Mutating an antibody Fv against a ParE-like toxin domain

The starting design is an antibody Fv modelled against a ParE-like toxin domain-containing protein, where it sits across a helix and the loop that follows it. All structures and binding effects described here are computed predictions, and none has been measured.

Target sequence: MKLVAIDRNLKAQKNAQDRIIKKGKELLKAFLRKEVYPKKLRDGYGYKMDINLDWRLFSEDLKVWLIVEHHAYNKLCGVKGTHK

Starting design: VH: QVQLVQSGAEVKKPGASVKVSCKASGYTFTKYFLSWVRQAPGQGIEWMGWILPKIDKANYAQKVQGRVTMTTDRSTSTAYMDLRSLRSDDTAVYYCARYGRPGNYHSSPIDIMYVWGQGTTVTVSS VL: DVVMTQSPLSLPVTLGQPASISCRSSQSLKILDDDSLLNWFQQRPGQSPRRLIYKVSNRDSGVPDRFSGSGSGTDFTLKISRVEAEDVGFYYCMQDNVLSETFGGGTKVEIK

This is the structural model for those sequences.
């Protein structure tokens, strides 16, 4: 999976459209302002926030965030069939 | 109205532990971060960490990492800060504070670090 | 590890005169192109801290308009246009992000 730096603590999959990156930035800003909560993933794999049905913000540590497709996220965690 | 009411003063010996409580009212407890800070006598304010009650996630300041545990009881809307292996330089007033906004990108007075608890004095004397 | 440095540490001022407090961060506080989550707090003697300014320049409810904040990146300023007796106390800047909250060392404002 190829990632492109968007900002200091934000990367995105190379195929992420500008529309998705914009939505991801706004959602991450809301989290950093403590306005939204992430969902905690099972087995300590990390945290997520839904950008839409197909795209996620994912983080292992709440510090570095990735804009990834829903199915690519499953591959990162090594978890089969991650539930929303 | 939003309130944070803390437990009473504690006197402890070095090596002991202290658990300070912070009971919240007037807002949806699980929708806000809750922060703990302290202020040693004659000193500035030092952040100790925060807790996110909804996902039971805490994040601690590096200086106290390993000695502090922050928890919540959502049924009573109460946060707890447990500081272990106390030293004399842990003598301080400990505050809980609420801030953040539930699902809102715009600032408002009620959504910001508007409410502090009254403080809990912890004295560690050898 | 963001370090917040305030100056001056002590600020004696004449009633009715302006006061200015500087806060500098060891790293840029800009987040995702634009916002800086920099706050200012007032602590009157014997009281819990009170938030004055959030997001660099926004006054909290009930804060007099003689208080103003400005700055960006690493350099931030709190100004009191006309100091009143009730303004005596300590003032703290604070960077606030989900990873950490870092306070400056404080500035004591006192009347000459």

Residues are numbered sequentially along each chain, not by an antibody scheme. The light chain covers the helix, with light Asp33, Asp34 and Asp35 forming salt bridges to target Lys25, Lys29 and Arg33, and light Ile31, Leu37 and Val98 gathering around target Leu32. The heavy chain takes the loop, meeting target Tyr37 through CDR-H1 and CDR-H2 and target Glu35 through CDR-H3. Both chains reach target Lys34. This design is the current lead until a variant improves on it.

Round 1 tries light Asn97→Leu/Leu99→Phe in CDR-L3, where the backbone of Asn97 hydrogen-bonds to target Lys34 and Leu99 rests against target Lys63. The variant is predicted to bind the target worse and is set aside. Phe99 additionally reaches target Leu62, but Leu97 only grazes target Lys34. The lost hydrogen bond may outweigh the extra hydrophobic contact, though either mutation could be responsible.

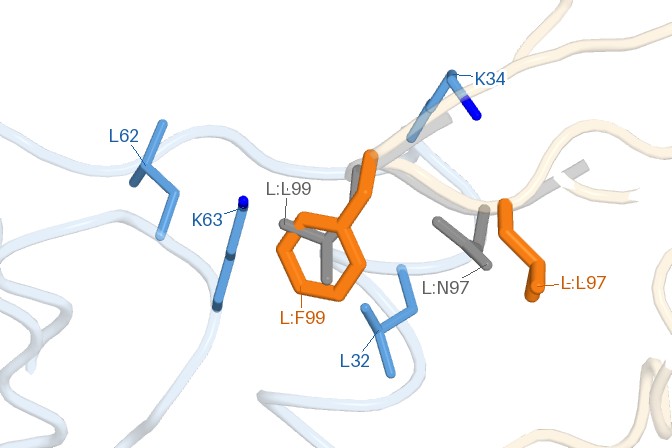
Light Asn97→Leu/Leu99→Phe, with old side chains in gray, new ones in orange, and target Leu32, Lys34, Leu62 and Lys63 in blue. These views use one predicted model apiece and draw its polar contacts as dashes; the text follows the consensus of the predictions, so the two can differ.

Round 2 combines heavy Gly103→Asn with light Leu99→Glu. The glycine just brushes target Glu35, while the leucine lies against target Lys63. Grafting the pair onto the current lead loosens its modelled grip, so neither is kept. Asn103 finds no lasting contact, and Glu99 touches target Lys63 without forming a salt bridge. Burying an unpaired charge could be costly, as could losing glycine's flexibility.

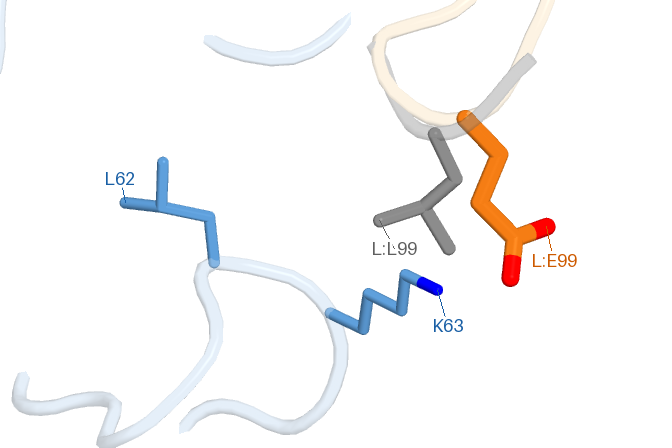
Light Leu99→Glu beside target Leu62 and Lys63.

Round 3 tries light Leu37→Ala/Asp96→Asn. Light Leu37 contacts target Leu32 and Arg33, and Asp96 forms a salt bridge with target Lys34. The pair improves predicted affinity and becomes the current lead. Ala37 retains target Arg33, while Asn96 gives up the bridge and only skims the surface. Elsewhere, heavy Trp50 meets target Lys34, the backbone of heavy Lys54 bonds to target Tyr37, and light Asp33 no longer sits near the like-charged target Asp7. The Fv may be settling into a more comfortable position, but neither mutation can be credited alone.

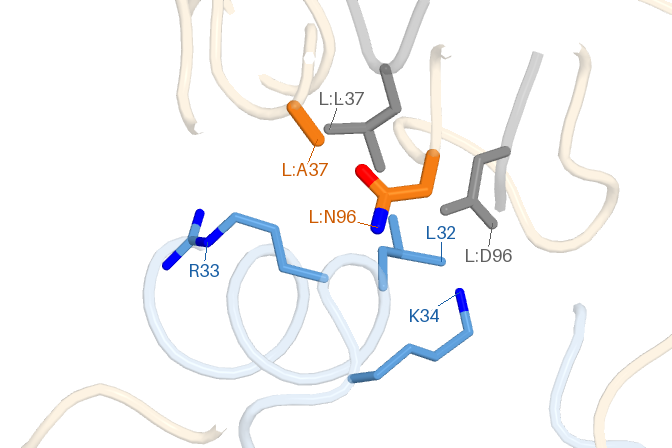
Light Leu37→Ala/Asp96→Asn beside target Leu32, Arg33 and Lys34.

Round 4 tries heavy Tyr32→Trp/Tyr99→Asn. Tyr32 makes only glancing contact with target Tyr37, and Tyr99 lies against target Lys34. This variant is expected to bind worse and is dropped. Trp32 gets no more purchase than the tyrosine did, and Asn99 still touches target Lys34. New salt bridges from light Asp34 and Lys55 to target Arg33 and Glu35 do not compensate. A small amide may cover the lysine's hydrocarbon stem less well than a ring, or the tryptophan may fit its loop poorly.

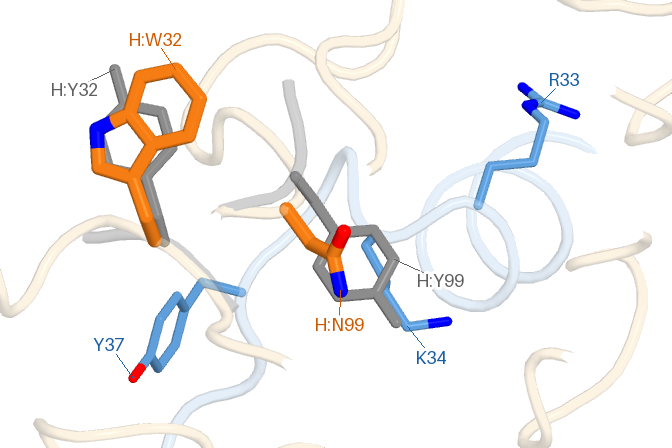
Heavy Tyr32→Trp/Tyr99→Asn beside target Arg33, Lys34 and Tyr37.

Round 5 makes heavy Arg101→Gly, removing a side chain that leans on target Glu35 and hydrogen-bonds to its backbone. Putting this into the current lead leaves its computed grip about the same, and the arginine stays. Gly101 hardly reaches target Glu35, but the backbone of light Val98 gains a hydrogen bond to target Lys34, which may offset the loss.

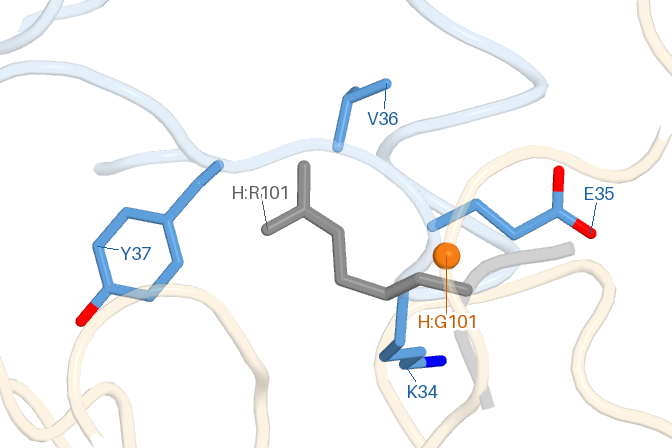
Heavy Arg101→Gly beside target Lys34, Glu35, Val36 and Tyr37.

Round 6 tries light Ala37→Thr, where the alanine sits against target Arg33. The mutation weakens predicted affinity and is not retained. Threonine touches the same arginine, so the contacts do not explain the drop. Together with round 3, the result suggests that this position has little room for a larger or branched side chain.

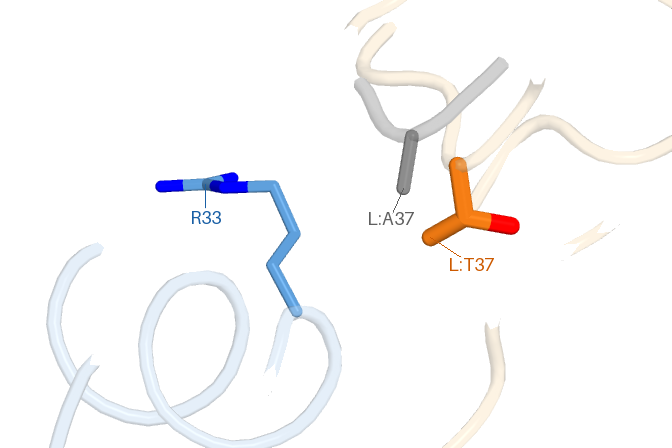
Light Ala37→Thr beside target Arg33.

Round 7 tries heavy Tyr32→Val, replacing a ring that only brushes target Tyr37. The variant binds worse in the prediction, so the tyrosine stays. Val32 has no stable target contact, and heavy Leu52, Lys54 and Ile55 lose interactions with target Tyr37 or Pro38, although new polar contacts form at target Glu35 and Arg33. Since the tryptophan variant also fell behind, tyrosine may be the size that best supports the neighbouring loops.

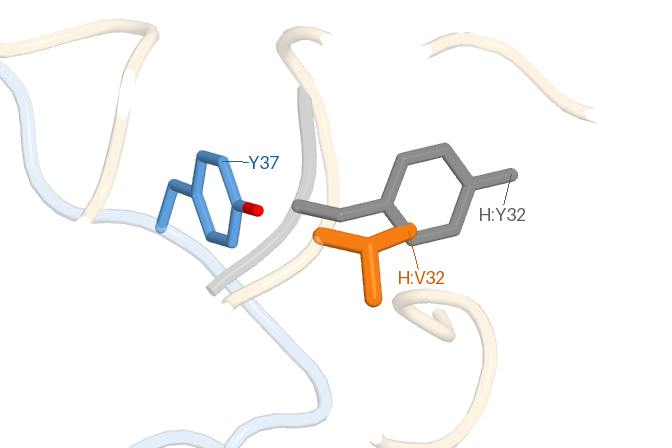
Heavy Tyr32→Val beside target Tyr37.

Round 8 makes heavy Tyr105→Ile in CDR-H3. This tyrosine touches target Ala30 and Glu35 in the starting design but has no consistent partner in the current lead. Swapping it leaves the modelled grip essentially unchanged, and the swap is not carried forward. Isoleucine also stays clear of the target, which probably explains the indifference.

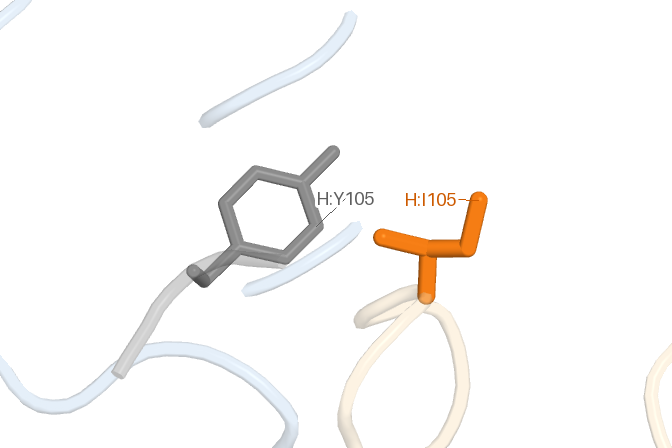
Heavy Tyr105→Ile, with the old binder laid onto the new pose and no target residue near enough to draw.

Round 9 pairs heavy Arg101→Gly with light Asn58→Asp. The arginine engages target Glu35, while the asparagine, in CDR-L2, has no regular contact. The combination leaves predicted affinity about where it was, and the current lead stands. Gly101 again scarcely meets target Glu35, and Asp58 finds no partner. Target Lys34 trades a salt bridge with light Glu101 for a hydrogen bond to the backbone of light Val98, and target Val36 and Leu62 pick up contacts. Gains and losses seem to cancel.

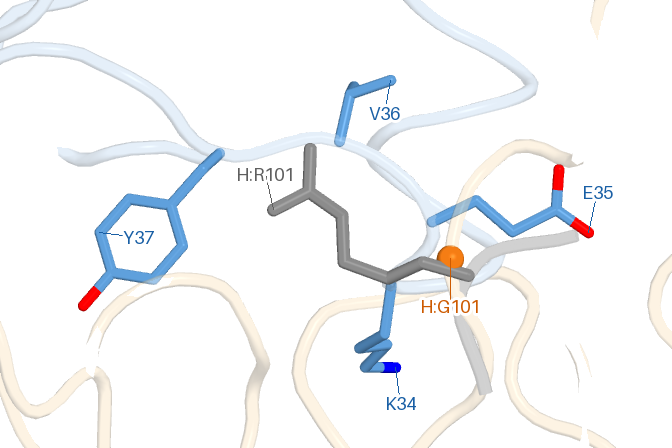
Heavy Arg101→Gly near the target stretch from Lys34 to Tyr37.

Round 10 tries light Asn96→Asp/Asn97→Ile. Both asparagines lightly touch target Leu32, and Asn96 also skims target Arg33 and Lys34. The resulting Fv is predicted to bind worse and is discarded. The restored Asp96 bonds to target Lys34 through its backbone without recovering its original salt bridge, and Ile97 adds no real packing. Heavy Pro102 loses target Glu35, and light Lys55 loses target Arg33. As in round 1, a hydrophobic residue at light 97 accompanies a decline, though neither round isolates it.

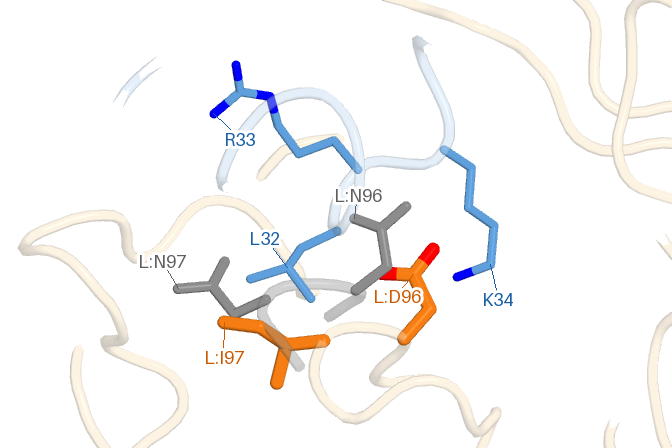
Light Asn96→Asp/Asn97→Ile beside target Leu32, Arg33 and Lys34.

Round 11 tries heavy Lys54→Ile/Tyr105→Gly. Lys54 lies against target Tyr37 and bonds to it through its own backbone, while Tyr105 remains unengaged. Adding these mutations tightens the predicted grip, and the variant becomes the current lead. Ile54 keeps the packing without the hydrogen bond. Heavy Lys31 now rests on target Tyr37, and heavy Ile55 shifts from that ring to target Pro38, replacing heavy Leu52 there. Isoleucine may suit the aromatic surface while removing a positive charge near a lysine-rich loop, and glycine may relax CDR-H3. Their shares cannot be separated.

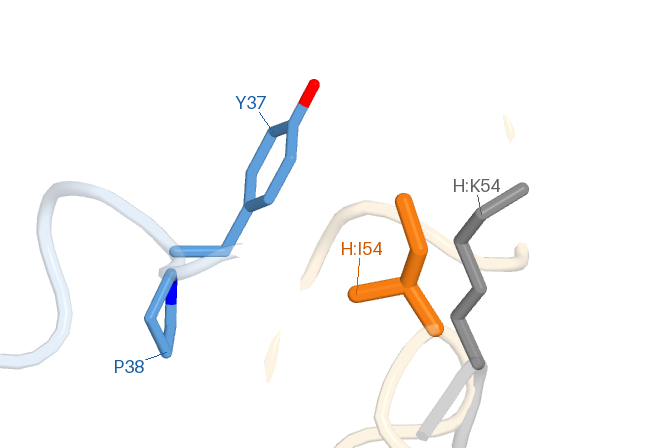
Heavy Lys54→Ile beside target Tyr37 and Pro38.

Round 12 tries heavy Phe33→Gly/Leu52→Gln. Phe33 presses against target Phe31 and Lys34, and Leu52 against target Tyr37. The pair sharply weakens predicted affinity and is rejected. The complex can no longer be placed reliably, so no new contacts can be described. Removing a ring and making its neighbour polar probably dismantles a central hydrophobic patch.

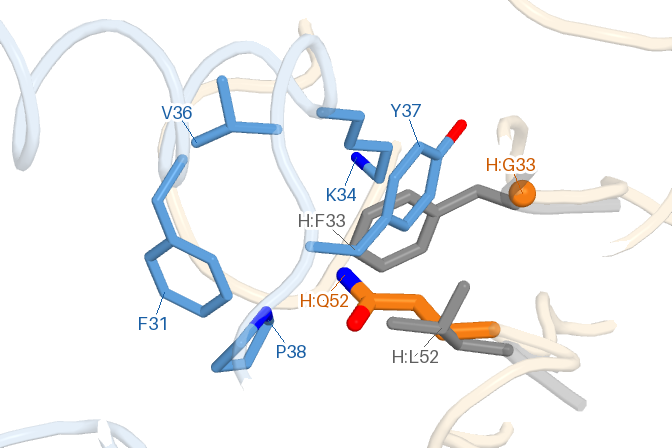
Heavy Phe33→Gly/Leu52→Gln with target Phe31, Lys34, Val36, Tyr37 and Pro38.

Round 13 tries heavy Ile55→Pro/Arg101→Val. Ile55 nestles among target Pro38, Lys40 and Tyr47, and Arg101 now spans target Glu35 and Tyr37. This variant is computed to bind far worse and is not kept. Pro55 holds only target Lys40, and Val101 only target Glu35. Heavy Ile54 comes off target Tyr37, and light Asp33 loses its bridge to target Lys25. Because glycine was tolerated at heavy 101, proline distorting CDR-H2 is the likelier cause, although a branched valine could carry its own cost.

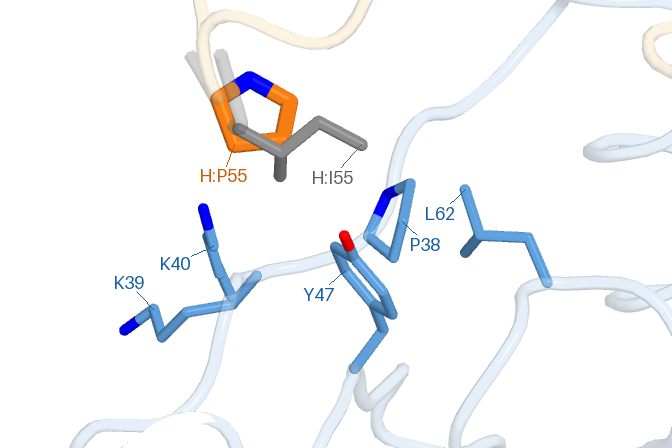
Heavy Ile55→Pro beside target Pro38, Lys39, Lys40, Tyr47 and Leu62.

Round 14 tries heavy Lys31→Asp/Pro102→Ala, at residues touching target Tyr37 and Glu35 respectively. Building these into the current lead loosens its expected grip, so both are dropped. Asp31 still meets target Tyr37, and Ala102 forms a backbone-to-backbone hydrogen bond with target Glu35. The contacts offer no clear explanation, though proline's rigidity may help hold CDR-H3 in shape.

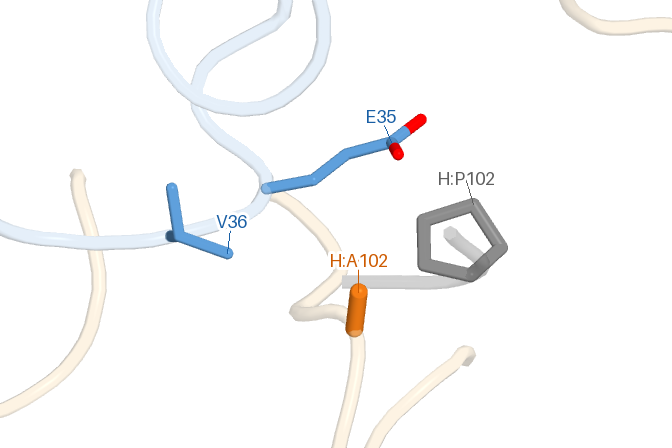
Heavy Pro102→Ala beside target Glu35 and Val36, with the old binder laid onto the new pose.

Round 15 makes light Ile31→Tyr in CDR-L1, where the isoleucine rests on target Leu32. The mutation improves predicted affinity and joins the current lead. Tyr31 keeps that contact and extends to target Asp7 and Arg8, hydrogen-bonding to the Arg8 backbone while its own backbone bonds to target Lys29. Light Leu32 gains target Leu10 and light Asn97 bonds to target Lys29, although light Ala37 leaves target Arg33. The longer, polar-tipped ring appears to link the helix to an adjacent patch.

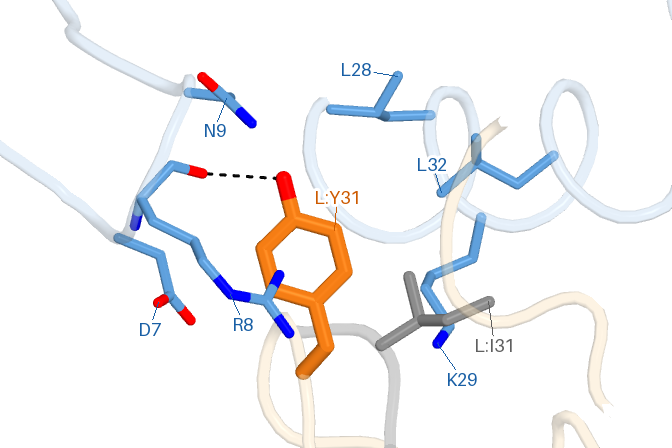
Light Ile31→Tyr among target Asp7, Arg8, Asn9, Leu28, Lys29 and Leu32.

Round 16 combines heavy Phe33→Ile with light Glu101→Asp. The phenylalanine now contacts target Phe31, Lys34 and Tyr37, and the glutamate forms a salt bridge with target Lys34. The variant is predicted to bind far worse, leaving the current lead in place. Asp101 preserves the bridge, but Ile33 loses target Phe31, despite gaining a backbone hydrogen bond to target Tyr37. Heavy Lys31 and Ile54 slip off that tyrosine, and heavy Ile55 off target Pro38. With round 12, this points to the phenylalanine ring as an organiser of the site, though it is never changed alone.

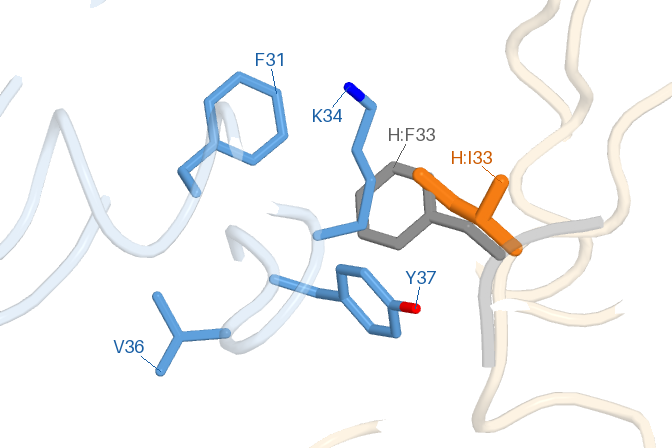
Heavy Phe33→Ile beside target Phe31, Lys34, Val36 and Tyr37.

The best design overall comes from round 15 and carries heavy Lys54→Ile/Tyr105→Gly and light Ile31→Tyr/Leu37→Ala/Asp96→Asn. It is predicted to bind far better than the starting design, and its interface is modelled with confidence.

Final design: VH: QVQLVQSGAEVKKPGASVKVSCKASGYTFTKYFLSWVRQAPGQGIEWMGWILPIIDKANYAQKVQGRVTMTTDRSTSTAYMDLRSLRSDDTAVYYCARYGRPGNGHSSPIDIMYVWGQGTTVTVSS VL: DVVMTQSPLSLPVTLGQPASISCRSSQSLKYLDDDSALNWFQQRPGQSPRRLIYKVSNRDSGVPDRFSGSGSGTDFTLKISRVEAEDVGFYYCMQNNVLSETFGGGTKVEIK

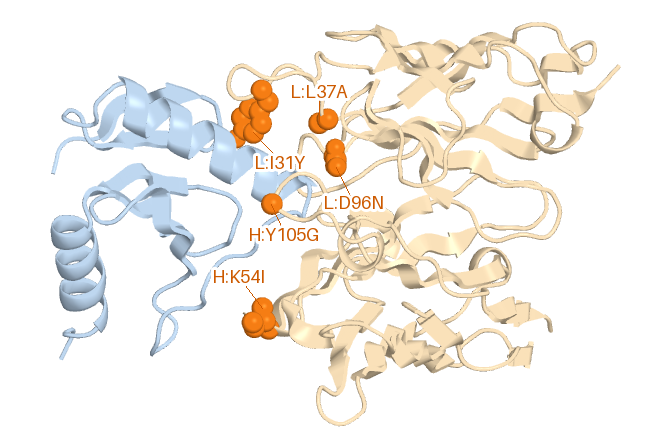
The whole final complex, with the target in pale blue, the binder in pale orange and side chains that differ from the start as orange spheres.

Along the target loop around Lys34 and Tyr37, the predictions favor an aromatic and aliphatic surface, with phenylalanine at heavy 33 supported by heavy Trp50, Leu52, Ile54, Ile55 and Tyr99. At the helix they favor tyrosine at light 31, the only gain traced to a single mutation, beside a hydrophobic light Leu32, and a small residue at light 37. Acidic side chains at light 33, 34 and 101 pair with target Lys25, Lys29 and Lys34, but variants that add acids elsewhere bring no predicted benefit.

Heavy 105 accepts very different side chains, and heavy 101 tolerates glycine. The predictions argue against replacing heavy Tyr32, however slight its direct contact, or enlarging light Ala37. On the less certain evidence of paired mutations, they also disfavor hydrophobic residues at light 97 and, most strongly, losing the ring at heavy 33, making heavy 52 polar or putting proline at heavy 55.